# Nanobody variants against Arabidopsis methionine sulfoxide reductase B6

How does a protein grip a surface made mostly of loops, where oily rings sit beside charges? That is the problem posed by this site on peptide methionine sulfoxide reductase B6 from Arabidopsis thaliana. Its phenylalanines and prolines offer surface to bury, while its lysines, carboxylates and exposed backbone need polar partners or water.

Here is the target: MNTSPKMEMEMKMETKAAPEAGMIKKSNEEWRTVLSPEQFKILREKSIEKRGSGEYVKLFEEGIYCCVGCGNPVYKSTTKFDSGCGWPAFFDAIPGAINRTEERAGLRYEITCTKCDGHLGHVLKNEGFPTPTDERHCVNSVALKFSSAITSQ

Our starting binder is a 122-residue nanobody: EVQLVESGGGLVQAGGSLRLFCAASGFTIIGYYMAWLRQAPGKRREWVAMITTQGEKYYADSVKDRFTISRDNAKNTVSLQMNSLKPEDTAIYFCAAIGVRRYRSSDSFQHWGQGTQVTVSS

Computed backbone of the complex, before any changes:
């Protein structure tokens, strides 16, 4: 590139980090104006909601689960299953919707929304589920907003 | 008492077809995603196909367009139609269930069958 190194780096960072180009960035003070205290603790402070307490633990209706911080669609109802863990569980995310950060090699990953970097929960792998991925995306209900879909199936 | 029992396995020539059946007893499959997995000698068990409670179907790439999964909630059965069979499809085939909306809270989150042998001769 014959453009300046800084200009090329900024362009490459923006295009290379397409999620960052569309990423919602707010200060913590700004987030506190749009999130409830509980939502803030979970999405921004990486807290975990009480086992079994979440609105969506036993919800199995057709639709889309969106990040409550930014509205980004993150999970489809067709990937939701009952793992017995007391949190909503999904075997796969919508492509490009989440980032994974390894916490234990090959076994456990933090998952965050690609648009707002909000903490959603964790992915646990290789637990023996008869699903395509053998993954359990263990997600806080408070981090999600369910949107019912009308489908003919 | 609670069981998944596979049947329909056997010996078939390459290019042939088989239909596997899985019958559930002691629980209803209505609230479960139903899956087929297989294990060839000396290999890890691999996922083959799944059908959701709403009838959406998923297949491993190795069997896509050759295998068809179906469920019959009224008969409490699942089937796997296997066409254009290849020697590499030789395996013990297992039926499995993963809970979504369990009919009774005491039902297990998942159930597994004991398997049925499929052998594809070259």
């Amino acid at each position: 590139m014959n453009t300046s190194p800084k200009m090329e780096m900024e362009m490459k960072m923006e295009t290379k980090a397409a999620p960052e180009a569309g990423m919602i960035k707010k200060s913590n003070e700004e987030w506190r104006t749009v999130l409830s205290p509980e939502q803030f603790k979970i999405l921004r402070e990486k807290s975990i909601e009480k086992r079994g307490s979440g609105e969506y633990v036993k919800l199995f209706e057709e639709g889309i689960y969106c990040c409550v911080g930014c509205g980004n669609p993150v999970y489809k109802s067709t990937t939701k299953f009952d793992s017995g863990c007391g949190w909503p569980a999904f075997f796969d995310a919508i492509p490009g919707a989440i980032n994974r950060t390894e916490e234990r090699a090959g076994l456990r990953y933090e998952i965050t929304c690609t648009k707002c970097d909000g903490h959603l929960g964790h992915v646990l792998k290789n637990e023996g589920f008869p699903t395509p991925t053998d993954e359990r995306h263990c997600v806080n209900s408070v981090a999600l907003k369910f949107s019912s879909a009308i489908t003919s199936q | 008492e609670v069981q998944l029992v596979e049947s329909g396995g056997g010996l078939v020539q390459a290019g042939g077809s088989l239909r596997l059946f899985c019958a559930a007893s002691g629980f209803t499959i209505i609230g479960y995603y139903m899956a087929w997995l297989r294990q060839a000698p000396g290999k890890r068990r691999e996922w083959v196909a799944m059908i959701t409670t709403q009838g959406e179907k998923y297949y491993a790439d190795s069997v896509k367009d050759r295998f068809t999964i179906s469920r019959d909630n009224a008969k409490n059965t699942v089937s796997l139609q296997m066409n254009s069979l290849k020697p590499e499809d030789t395996a013990i085939y297992f039926c499995a269930a993963i809970g979504v909306r369990r009919y009774r809270s005491s039902d297990s989150f998942q159930h597994w069958g004991q398997g049925t042998q499929v052998t594809v001769s070259s």

Numbering runs sequentially along each chain, not by an antibody scheme. Every structure and binding verdict here comes from computation, and none from experiment.

At the outset, binder residues A35, L37, A96, I98 and W112 surround target P130, while W47, M50 and Y58 cover target P132. Binder Y33 hydrogen-bonds to the target backbone, and G99 and R102 hold target D82. We compare each variant with the parent, meaning the best design so far.

1. The Y33E/G99K/V100I variant shows greatly reduced predicted binding. In the parent, Y33 in CDR1 hydrogen-bonds to the backbone of target T78 and K80 and rests against F91. In CDR3, G99 pairs backbones with target D82, and V100 touches target F60 and F81. The variant cannot be placed reliably, so its contacts are unknown. Burying two new charges may be costly, but we cannot single out an edit.

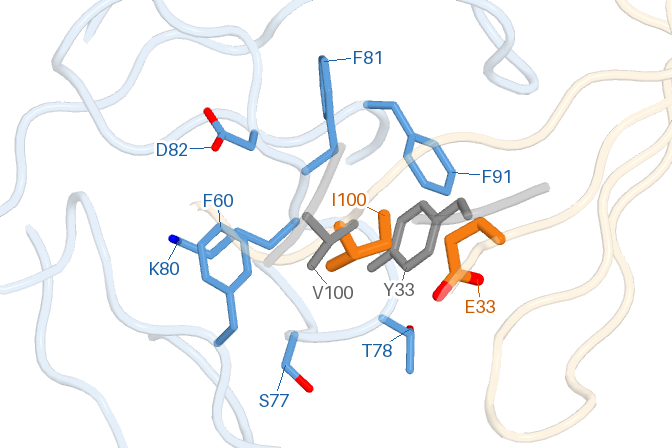
V100I and Y33E near target F60, T78, K80, F81 and F91, with old side chains in gray, new ones in orange and target residues in blue. In every panel, a dashed line is a polar contact in that particular model; the discussion ignores those that don't recur across predictions.

2. Introducing I98V/V100S lowers predicted binding. Binder I98 reaches target F81, F129, P130 and T131, whereas the shorter valine keeps only F81 and P130. Serine at 100 gives up valine's aromatic contacts and merely grazes target F60 and K80. The salt bridge from binder R102 to target D82 also disappears. New hydrogen bonds elsewhere apparently cannot cover these losses, and the parent stays.

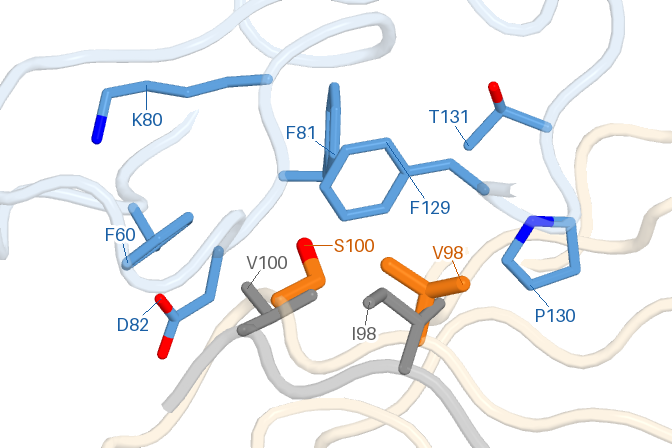
I98V and V100S beside target F60, F81, F129, P130 and T131.

3. Incorporating V100W/F109S/Q110M is expected to reduce affinity. In CDR3, the large tryptophan loses valine's contacts with target F60 and F81, and serine keeps little of phenylalanine's hold on target D82 through G84. Methionine does settle against target F129 and P130, but the backbone bond from binder G99 to target D82 breaks. The combination may shift the loop, and we leave it behind.

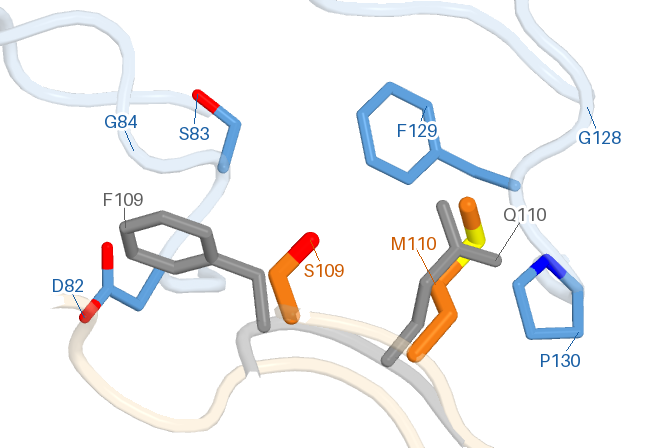
F109S and Q110M with target D82 through G84 and G128 through P130.

4. The binder bearing Q54G/I98L/G99A is modelled to engage the target far less tightly than the parent. Beforehand, Q54 in CDR2 only brushes target E62 and T78, I98 lies among target F81, F129 and P130, and G99 bonds to target D82. Afterward, no dependable arrangement emerges, so contacts cannot explain the drop or assign it to one edit.

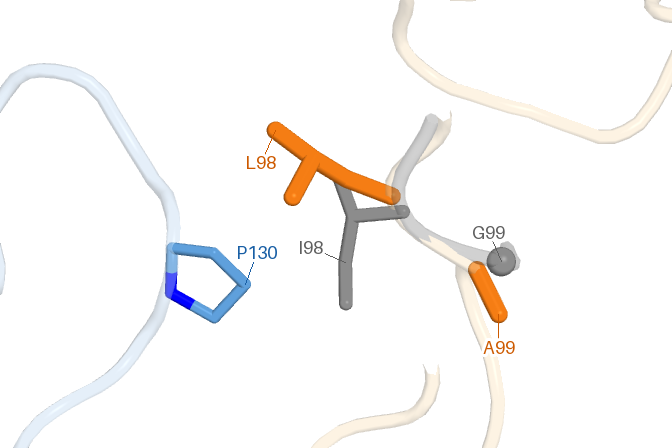
I98L and G99A near target P130, with the old binder overlaid on the new pose.

5. Next comes Y33E/A35N, which underperforms the parent by a wide margin in predicted binding. Again the complex is too uncertain to read. Glutamate removes the ring lying against target K80 and F91, and asparagine puts a polar amide where little A35 meets target P130. Both variants containing Y33E fare badly, which casts suspicion on a carboxylate here without isolating it.

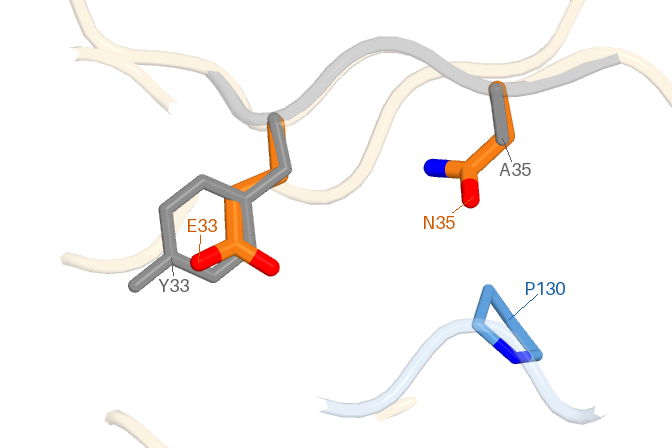
Y33E and A35N near target P130, with the old binder superimposed on the new pose.

6. The binder bearing Q54A/F109A slightly outperforms the parent in predicted binding. Position 54 loses its glancing contacts, and alanine at 109 keeps target D82 while releasing S83 and G84. Binder Y33 also loses its bond to the target K80 backbone. These losses do not explain a gain, though they suggest that both old side chains are dispensable. This variant becomes the parent.

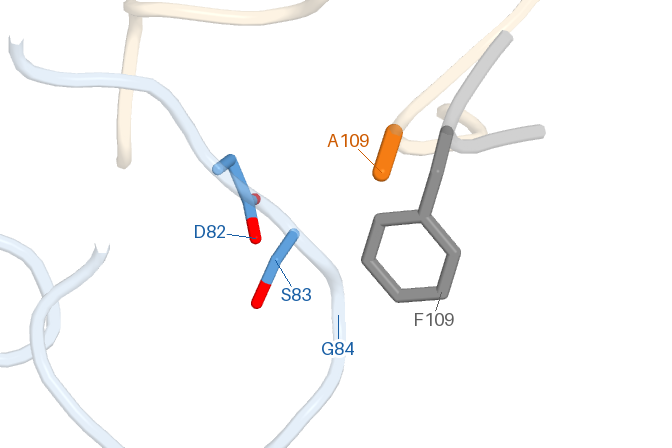
F109A next to target D82, S83 and G84.

7. The Y33H/G99A/Q110V variant shows essentially unchanged predicted binding. Histidine trades tyrosine's contacts with target T78 and F91 for a hydrogen bond to the K80 backbone. Alanine preserves the backbone pairing with target D82, and valine at 110 adds target P130 to the existing F129 contact. Binder E56 gains polar partners while V100 and A109 lose packing. The changes may cancel, and we keep the parent.

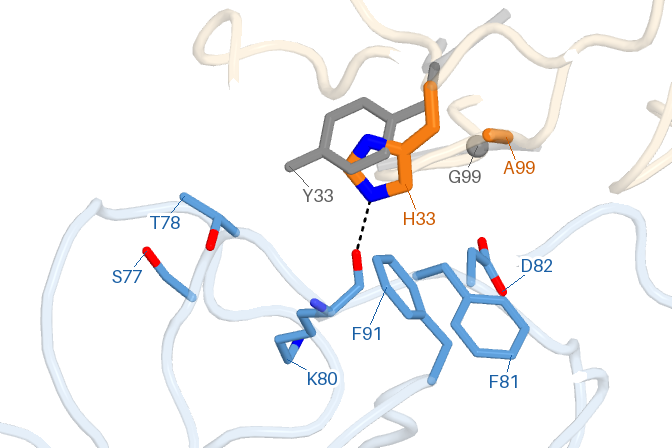
Y33H and G99A among target T78, K80, D82 and F91.

8. Introducing Q110F leaves predicted binding about where it is. Glutamine touches only target F129, while phenylalanine also reaches F81, S83 and P130, and binder R101 gains a salt bridge to target E61. A ring seems to fit this oily patch, yet the extra contacts bring no clear benefit. The edit is not kept.

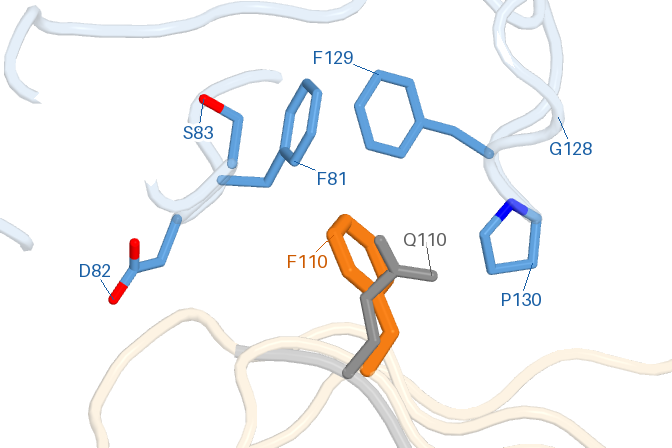
Q110F with target F81, S83, F129 and P130.

9. Incorporating Y33H alone boosts computed affinity. As in variant 7, the hydrogen bond moves from the backbone of target T78 to that of K80, and tyrosine's packing is lost. Binder E56 now bonds to and rests against target T78, while M50 reaches target T131. Perhaps the smaller polar ring lets these CDR2 residues settle closer. The comparison also suggests that G99A, Q110V or both masked this gain earlier. We carry Y33H forward.

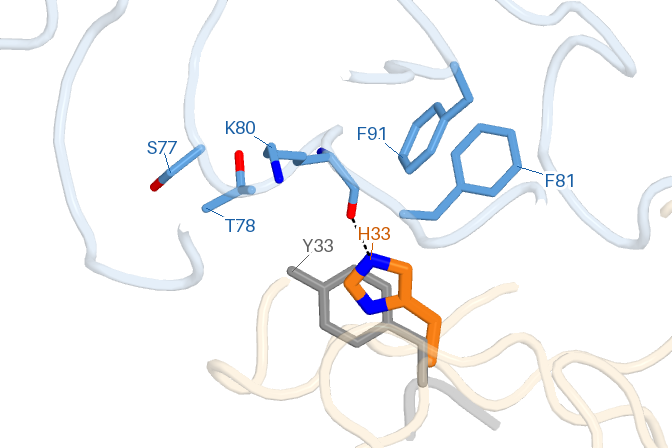
Y33H beside target S77, T78, K80, F81 and F91.

10. The binder bearing I98L/G99A/S108P is predicted to engage the target more tightly than the parent. Leucine touches target F81, F129 and P130, just as isoleucine does. Position 99 keeps its bond to target D82, and position 108 makes no lasting contact before or after. The contacts leave the gain unexplained, although leucine might fit better or proline might stiffen CDR3. Notice that I98L and G99A also appear in variant 4, so context evidently matters. All three edits join the parent.

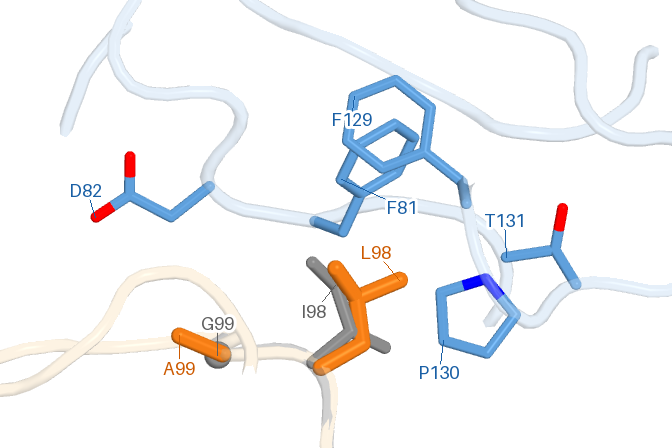
I98L and G99A against target F81, D82, F129, P130 and T131.

11. Now take G31D, which roughly matches the parent in modelled binding. Neither glycine nor aspartate at this CDR1 position holds a contact with the target, so the charge probably stays in water. Binder M50 slips off target P132 with little apparent cost. We retain glycine.

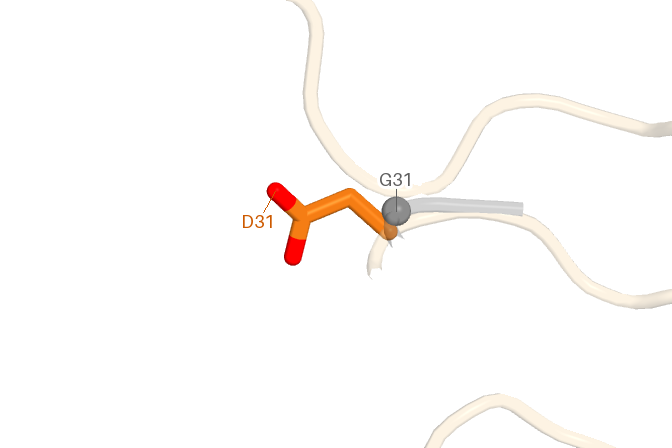
G31D, with no target residue near enough to draw.

12. The binder bearing A99G performs like the parent in predicted binding. Both residues make the same backbone hydrogen bond with target D82, an interaction that needs no side chain. This reversal suggests that the gain in variant 10 comes mainly from I98L, S108P or the pair. Alanine stays.

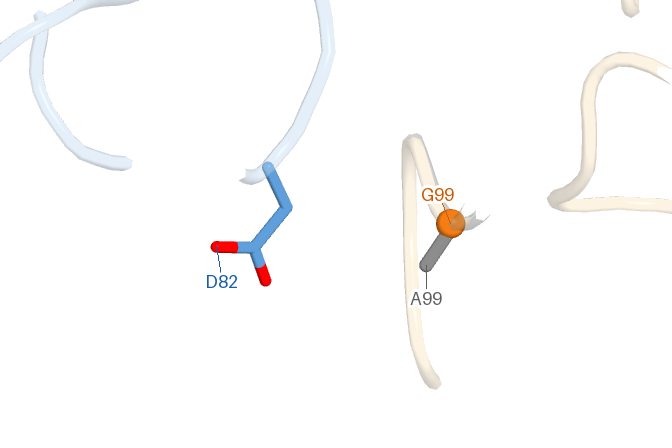
A99G opposite target D82.

13. The T52H variant shows reduced predicted binding. Threonine in CDR2 only skims target T78, whereas histidine presses against it. Binder Y58 and V100 gain contacts too, but A35 leaves target P130, and M50 leaves target T131 and P132. Added bulk beside T78 may tilt the binder away from the proline-rich loop. We keep threonine.

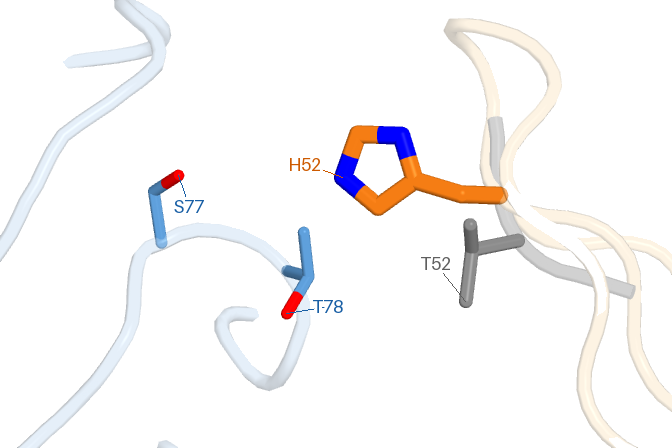
T52H alongside target S77 and T78.

14. Introducing H33W/Y58F/L98M lowers computed binding. Tryptophan spreads across target T79, K80, F81, F91 and T131 but loses histidine's backbone hydrogen bond. Position 58 keeps target P132 and loses F91, while methionine adds target T131 to leucine's contacts. Binder E56 releases target T78, and the backbone bond to target D82 shifts from binder A99 to V100. Extra bulk may displace polar interactions, though no edit is isolated. The parent stands.

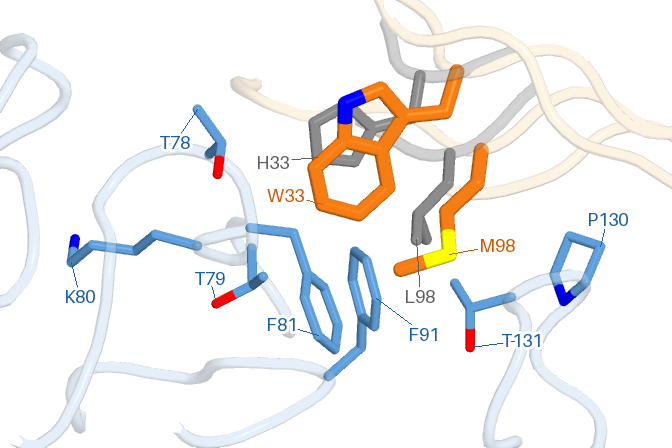
H33W and L98M among target T78, K80, F81, F91, P130 and T131.

The best design overall is variant 10, which carries Y33H/Q54A/I98L/G99A/S108P/F109A relative to the start. Its interface is modelled with confidence, and its predicted binding is far better than that of the starting nanobody.

Here is its sequence: EVQLVESGGGLVQAGGSLRLFCAASGFTIIGYHMAWLRQAPGKRREWVAMITTAGEKYYADSVKDRFTISRDNAKNTVSLQMNSLKPEDTAIYFCAALAVRRYRSSDPAQHWGQGTQVTVSS

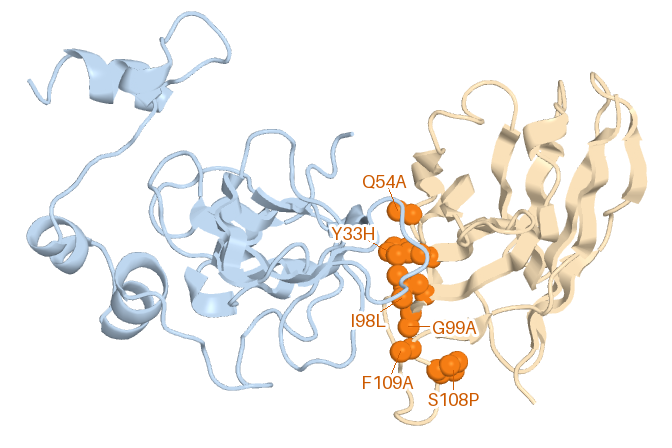
The whole final complex, with the target in pale blue, the binder in pale orange and side chains that differ from the start as orange spheres.

So what does this target want? The predictions favor a nonpolar cradle for target P130, built from binder A35, L37, A96, L98 and W112, with W47, M50 and Y58 covering target P132. At binder position 98, they favor a branched hydrophobic side chain long enough to reach both target F81 and F129.

Around that core, they favor well-placed polar groups: binder H33 bonding to the target K80 backbone, E56 meeting target K76 and T78, and R102 pairing with target D82. Glycine or alanine serves at binder position 99, where the backbone holds target D82. Proline at 108 and alanines at 54 and 109 belong to favored combinations, though their separate contributions are unknown.

Finally, the predictions disfavor histidine at binder position 52, along with the combinations that put glutamate or tryptophan at 33, asparagine at 35, lysine at 99, or serine or tryptophan at 100. Touching more of the target is not enough, and added bulk seems best avoided wherever it loosens the cradle or displaces the surrounding hydrogen bonds.